Side-chain substitutions in a minibinder modelled against a JAB domain protein

The surface covered by the binder comprised one face of a helix, parts of two strands and the adjoining loops of a JAB domain-containing protein from the TACK group of archaea. The binder was a helical miniprotein of 79 residues. All structures and effects on binding described here came from a structure prediction model, and none was measured in the laboratory.

Target sequence: MFFGKKKTQTRIPVRRMVVLARQAADGVITYAKSCHPNEGILILQGKHKENTTFITGLVIPPFSTHGPFYSGFSGYELPFDLSYIGTVHSHPSGSMRPSLEDLHNYFGVVSLIISHPYDYQTISAFDRNGNSLDLEISAE

Starting binder sequence: QPLTSFARQLVEHSRAMFDYVMDLEEAGRRGPRTREWRRDYRAARNRLRILRRALREEHGEAYREVEAELAAERRRRAQ

The two are predicted to dock like this:
């Protein structure tokens, strides 16, 4: 039962906002298409402030002993960088939801999925528990 | 015209894929062309072709310079 004034403190907290720069979104789309029909993964660069995660850059994970077409990466081979705030990976199947394996391998504070046919409308964001986050693609 | 940081990474990635395809071709000349080799070679060639197409569509003129460099390198390796 809810009485009195409405406040954000008396409701389920607003979902965290994710702001994805347009050039980063374009890069994700290009990369996912180049990997299709295989999964691709990229490291997201940005910053997290209060209730908003800003994604402004992308990093192709370094190649390892698995060759240049391996879609995973090893944390031991990744240089320390505070701007590395999450990952994006592609779903060639078109699924816009994280798998159990995706949640097990979660890295950082945000995870994006880009799903076939790979466009702005098929990018989704989720937290480490698989909950959807609000996603906005900015002009930048 | 300068490429964005990520576009530069994609170009570097395409060069690495090109080198990998060339290494696979050499392996196929020196040793058996197993089922695994054929699968890997076809996959690598296809992914390189798709990546190059995407780069041409997104970064056209800047990427064409890279393509010319790779073509020249291929010719040198064939000599």
């Amino acid at each position: 039962m809810f009485f009195g004034k409405k406040k954000t403190q008396t409701r389920i907290p607003v979902r965290r906002m994710v702001v994805l720069a347009r050039q980063a979104a374009d890069g994700v789309i290009t990369y996912a298409k180049s990997c299709h029909p295989n999964e691709g993964i990229l490291i997201l660069q940005g910053k997290h402030k209060e209730n908003t995660t800003f994604i402004t850059g992308l990093v192709i994970p370094p190649f390892s002993t698995h060759g240049p077409f391996y879609s995973g990466f090893s944390g031991y081979e990744l240089p320390f960088d505070l701007s590395y705030i999450g990952t994006v990976h592609s779903h060639p199947s078109g699924s816009m939801r994280p798998s159990l394996e995706d949640l097990h391998n979660y890295f950082g504070v945000v995870s994006l999925i880009i799903s076939h046919p790979y466009d702005y409308q098929t990018i989704s964001a989720f937290d480490r528990n698989g909950n959807s986050l609000d996603l906005e693609i900015s002009a930048e | 015209q300068p490429l964005t940081s990520f576009a530069r990474q994609l170009v570097e990635h395409s060069r690495a894929m090109f080198d990998y395809v060339m290494d696979l071709e050499e392996a196929g000349r020196r040793g058996p062309r197993t089922r695994e080799w054929r699968r890997d070679y076809r996959a690598a060639r296809n992914r390189l072709r798709i990546l190059r197409r995407a780069l041409r569509e997104e970064h056209g003129e800047a990427y064409r310079e890279v393509e010319a460099e790779l073509a020249a390198e291929r010719r040198r390796r064939a000599q």

Each variant was made from, and compared with, the working design, meaning the best design up to that point. Target residues are identified as such, and all others belong to the binder. The model could not place the starting design reliably, so its residues had no assignable contacts.

Variant 1 introduced F6I in the first helix and R47S+L51Q in the second. Predicted binding was reduced. The placement remained uncertain, leaving no contacts to explain the decline.

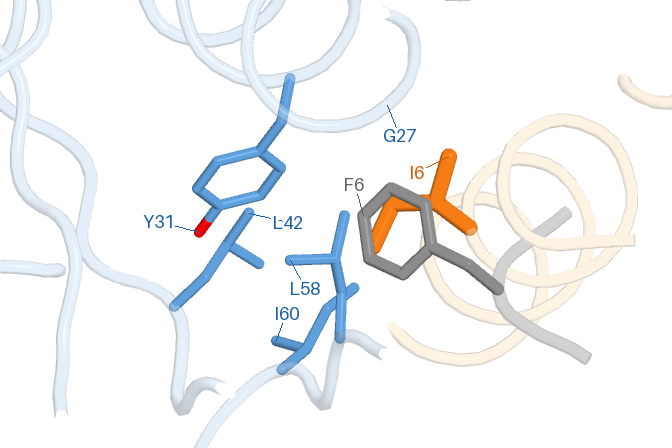
F6I near target Y31, L42, L58 and I60, with the old side chain in gray, the new one in orange and target residues in blue. Here and below, any dashes link polar atoms that lie close in one sampled model; some don't hold up in repeat predictions, and the text doesn't count them.

Variant 2 carried R47D+L51I+A54L, all in the second helix of the still unplaced starting design. It was less likely to bind, by the model. Reversing one charge and changing two nonpolar side chains produced no dependable binding mode, and the cause could not be traced.

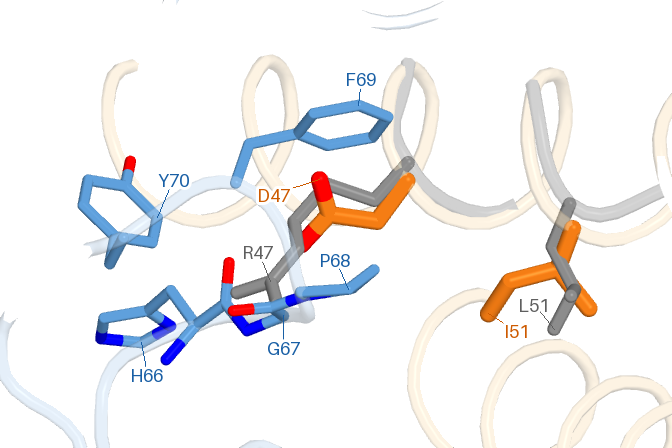
R47D+L51I near target H66, F69 and Y70, with the old binder superimposed on the new pose.

Variant 3 combined M17L in the first helix with N46Q+R47Q in the second, again at positions without assignable contacts. Predicted affinity was much higher, and this became the working design. L17 lay against target F63, Q47 grazed target Y31, and Q46 had no consistent partner. Leucine may have suited the aromatic ring, and removing the arginine may have spared the interface a buried charge, but the three substitutions were not separated.

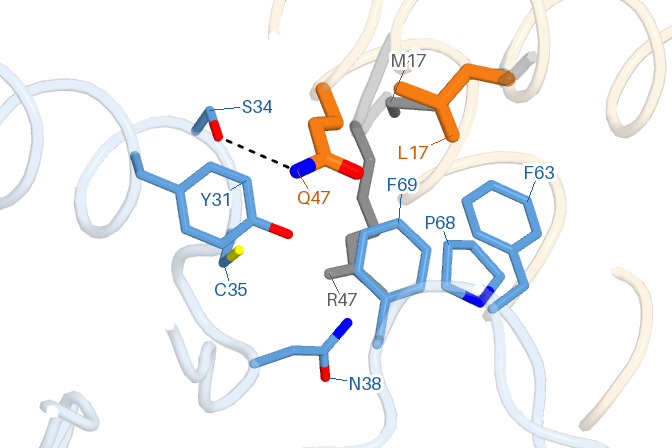
M17L+R47Q among target residues including Y31, N38 and F63.

Variant 4 placed R35P in the second helix and R64A+L70F in the third, where none of the original residues was in regular contact with the target. The combination was computed to be unfavorable. The new residues also stayed clear of the target, but L17 lost target F63, while Y20 met target G67. An indirect effect on the fold was plausible, since proline lacks a backbone hydrogen bond donor and can distort a helix.

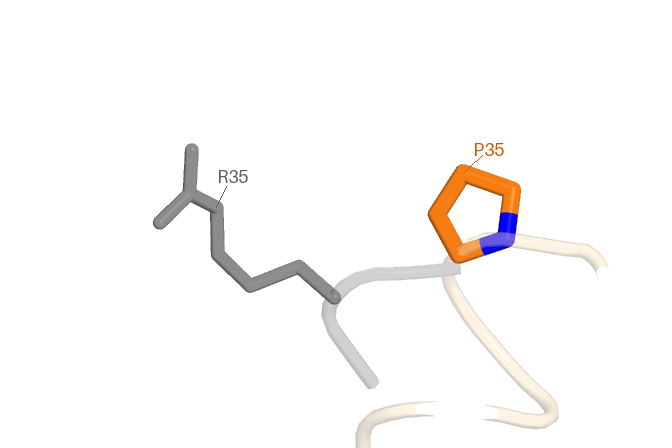
R35P, with no target residue near enough to be drawn.

Variant 5 contained only E12Q, at a first-helix glutamate that did not engage the target. Predicted binding was greatly improved, and the substitution was carried forward. Q12 did not engage the target either, yet A43 now rested against target F63 and the backbone of A54 formed a hydrogen bond with target S34. Removing a negative charge may have helped the helices settle, although no contact at position 12 explained the gain.

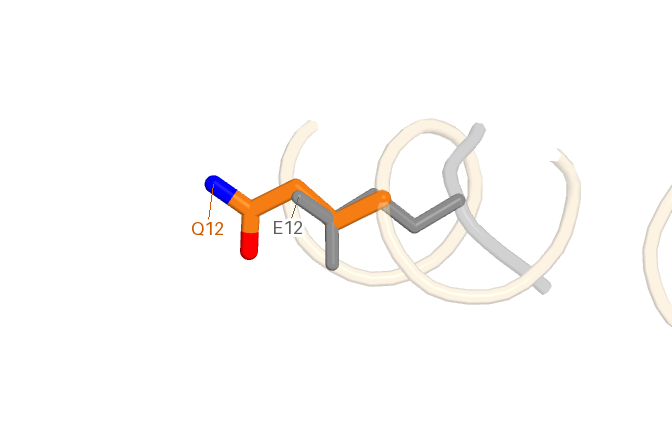
E12Q, shown without target residues because none lies close by.

Variant 6 was F6A+Q9F, in the first helix. F6 had nestled among target G27, Y31, L42, L58 and I60, while Q9 had leaned on target I60 and hydrogen bonded to the backbone of target L58 and I60. Predicted affinity was far lower, and the model could no longer place the binder. Alanine probably left the hydrophobic hollow unfilled, and phenylalanine could not reproduce the hydrogen bonds of an amide. Either loss might have sufficed.

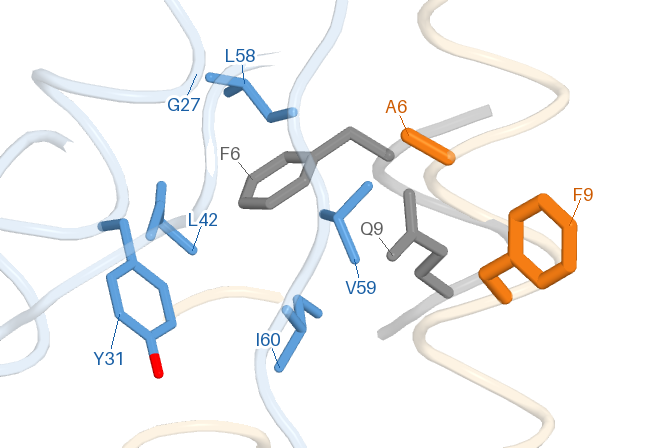
F6A+Q9F near target Y31, L42, L58 and I60, with the variant superimposed on the earlier pose.

Variant 7, F6Y+Q9H+L17G, altered the same two residues along with the leucine that touched target F63. By the model, it was much less likely to bind. No reliable arrangement emerged. Tyrosine may have brought an unwelcome hydroxyl into nonpolar surroundings, histidine may have missed the target backbone, and glycine both removed a side chain and tends to weaken helices. Their shares could not be told apart.

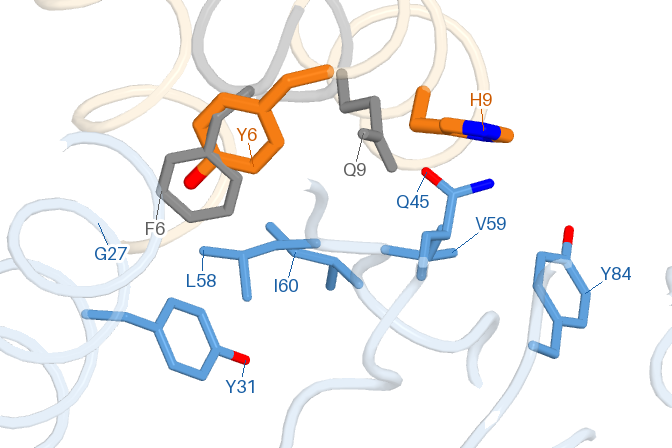
F6Y+Q9H beside target G27, Y31, L58 and I60.

Variant 8 made the second-helix substitutions A43G+R53K. A43 had touched target F63, and R53 had lain along target S34 and hydrogen bonded to its backbone. The variant was inferior by the computed score. G43 only brushed target F63, T65 and Y70, and K53 kept the contact with target S34 without the hydrogen bond. The loss of a methyl group, of arginine's reach and multiple donors, or of both probably loosened the fit.

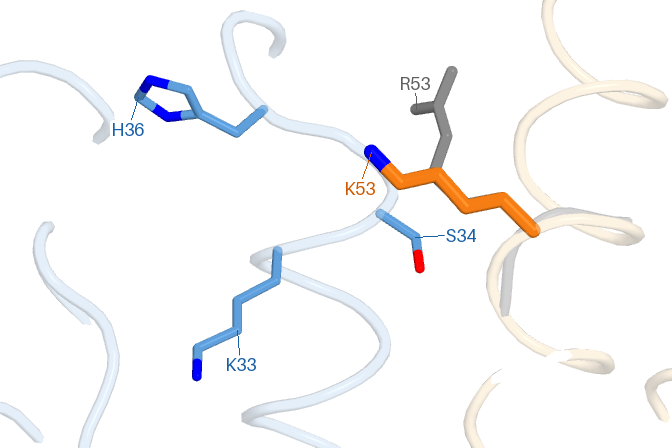
R53K next to target K33, S34 and H36.

Variant 9 replaced two neighboring glutamines through Q46H+Q47I. Q46 had only skimmed target N38, whereas Q47 had hydrogen bonded to target Y31 and pressed against target F63. Predicted binding was sharply reduced, and the binder's position became uncertain. Q47I was the likelier cause, because isoleucine cannot make that side-chain hydrogen bond, though H46 may have contributed.

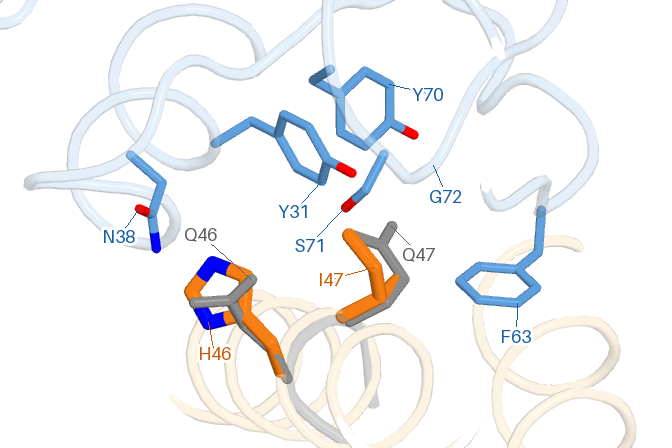
Q46H+Q47I near target Y31, N38 and F63, with the variant overlaid on the earlier pose.

Variant 10 introduced A43S+I50T+E57R along the second helix. A43 had met target F63, I50 had covered target Y31, S34 and C35, and E57 had lightly touched target T30. The set was computed to be highly unfavorable. The binder adopted a different pose, with S43 grazing target N38, P68 and F69, T50 retaining only target S34, and R57 lacking a lasting partner. Making two nonpolar contact residues polar may have undermined the original fit.

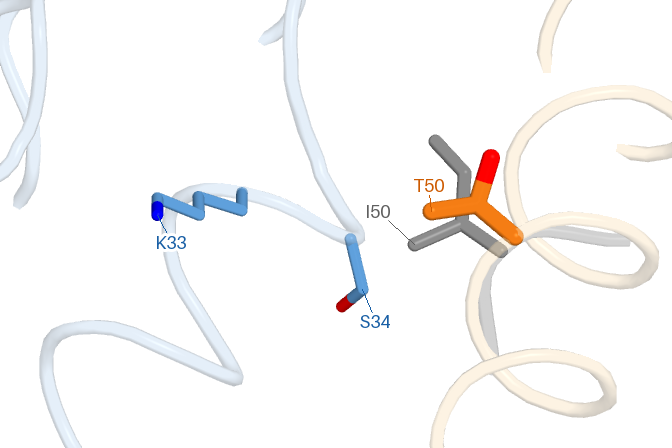
I50T beside target K33 and S34, with the old binder overlaid on the new pose.

Variant 11 was Y20H+Q47P+L51S. Y20 and Q47 had both contacted target F63, Q47 had also hydrogen bonded to target Y31, and L51 had sat against target I60. Predicted affinity was considerably lower. No trustworthy complex was obtained. Proline probably disturbed the second helix as well as removing the amide, while histidine and serine offered less nonpolar surface than the residues they replaced.

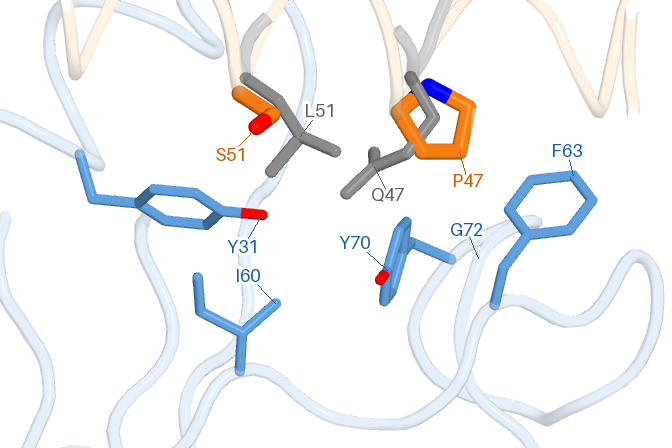
Q47P+L51S near target Y31, I60 and F63, with the variant placed on the earlier pose.

Variant 12, F6M+I50T, changed the ring in the hollow around target L42, L58 and I60 and the isoleucine over target Y31, S34 and C35. It was far inferior by the computed score, and its placement was unresolved. Both original residues had bordered target Y31, so a flexible methionine and a smaller, polar threonine may together have left that ring poorly covered.

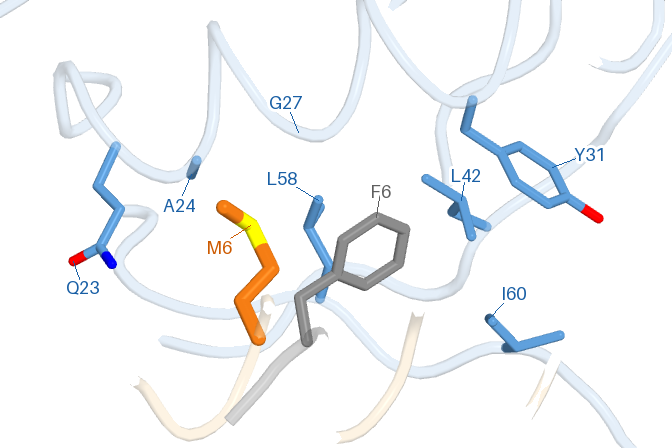
F6M among target G27, Y31, L42, L58 and I60.

Variant 13 consisted of D23E, at a first-helix aspartate with no persistent target contact. Predicted binding was markedly reduced. E23 made no such contact either, but the binder shifted, losing both the contact of A43 with target F63 and the hydrogen bond of A54 with target S34. The contacts did not reveal why one added methylene group had this effect.

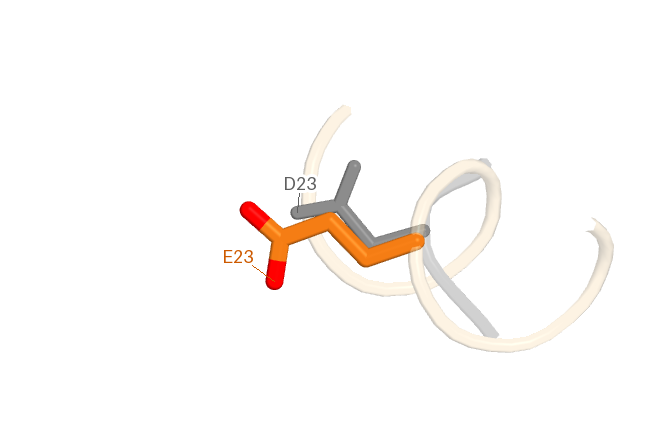
D23E, with the old binder superimposed on the new pose and no target residue within drawing range.

Variant 14 paired Q46E with I50M, replacing the glutamine that skimmed target N38 and the isoleucine over target Y31, S34 and C35. The model rated it much less likely to bind. In the altered pose, E46 had no regular partner and M50 only brushed target K33 and S34. As with threonine, the compact, branched hydrocarbon of isoleucine may have been missed, although the new charge at position 46 could also have mattered.

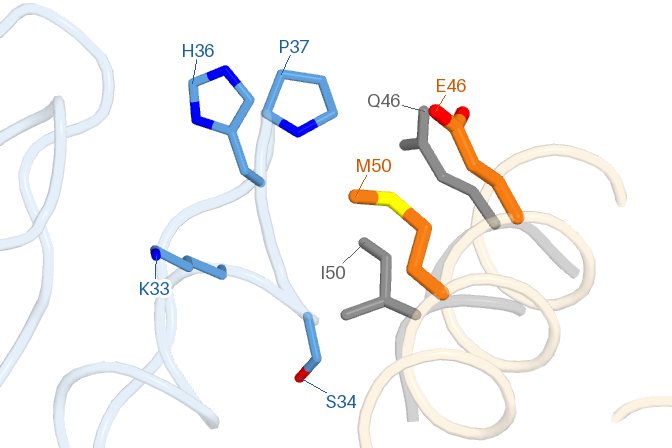
Q46E+I50M near target K33, S34 and H36, with the old binder placed on the new pose.

Variant 15 contained A54L alone, at the second-helix alanine whose backbone hydrogen bonded to target S34. The substitution was computed to be strongly unfavorable. The model found no convincing position for the binder. Leucine has the same backbone groups as alanine, so its bulk probably prevented the close approach of the two helices.

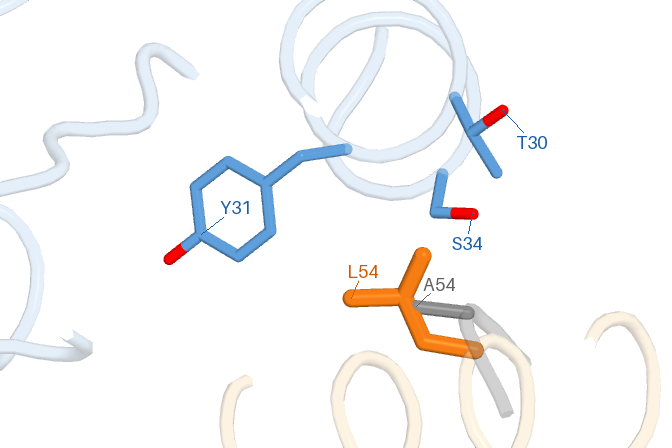
A54L facing target T30, Y31 and S34.

Variant 16 combined D23E with H59N, in the loop after the second helix; neither original residue had held a contact with the target. Predicted affinity was higher, and both substitutions were retained. E23 and N59 likewise had no stable target partners. Because D23E alone had been highly unfavorable in the model, H59N accounted for the difference between those two variants, perhaps by suiting the turn between helices, as asparagine often does. H59N was not tried alone, and the contacts offered no explanation.

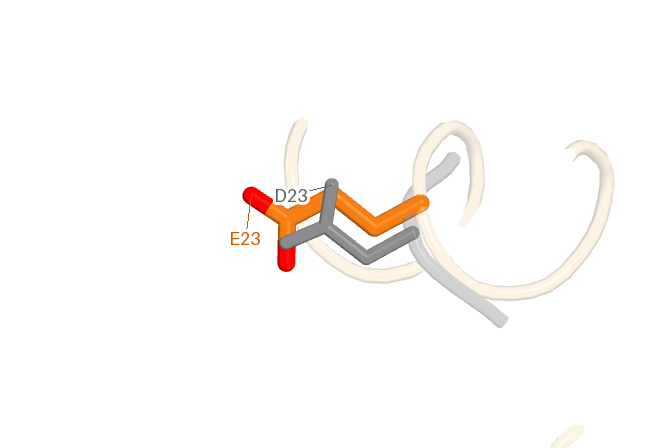
D23E, with no target residue close enough to appear.

Variant 16 was the best design overall, carrying E12Q+M17L+D23E+N46Q+R47Q+H59N. Its predicted binding was far better than that of the starting design, and its interface was modelled with confidence.

Final binder sequence: QPLTSFARQLVQHSRALFDYVMELEEAGRRGPRTREWRRDYRAARQQLRILRRALREENGEAYREVEAELAAERRRRAQ

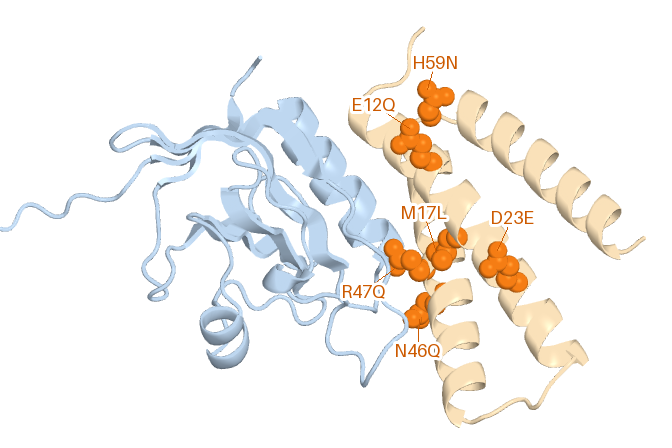
The whole final complex, with the target in pale blue, the binder in pale orange and side chains that differ from the start as orange spheres.

The predictions favored two helices covering a largely nonpolar patch, with hydrogen bonds at specific points. On the first helix, they favored phenylalanine at position 6, in the hollow formed by target G27, Y31, L42, L58 and I60, and glutamine at position 9, bonding to the backbone of target L58 and I60. L10, H13 and L51 also covered target I60. Target F63 was enclosed by the hydrophobic L17 and Y20, the small A44 and the neutral Q47, whose amide bonded to target Y31. Along the target helix, the predictions favored a branched hydrophobic residue at 50, arginine at 53 to reach the backbone of target S34, and a small residue at 54. D40 and E57 added contacts with target T65 and T30, respectively.

The predictions disfavored bulk at position 54, loss of the amides at 9 and 47, smaller or more polar residues at the hydrophobic contacts, and proline or glycine within the helices. Only the first of these was tested by a single substitution, so the others were inferred from combinations. Positions 12, 23 and 59 also influenced predicted binding without steadily touching the target, and substitutions at such sites were best judged in the context of the whole sequence.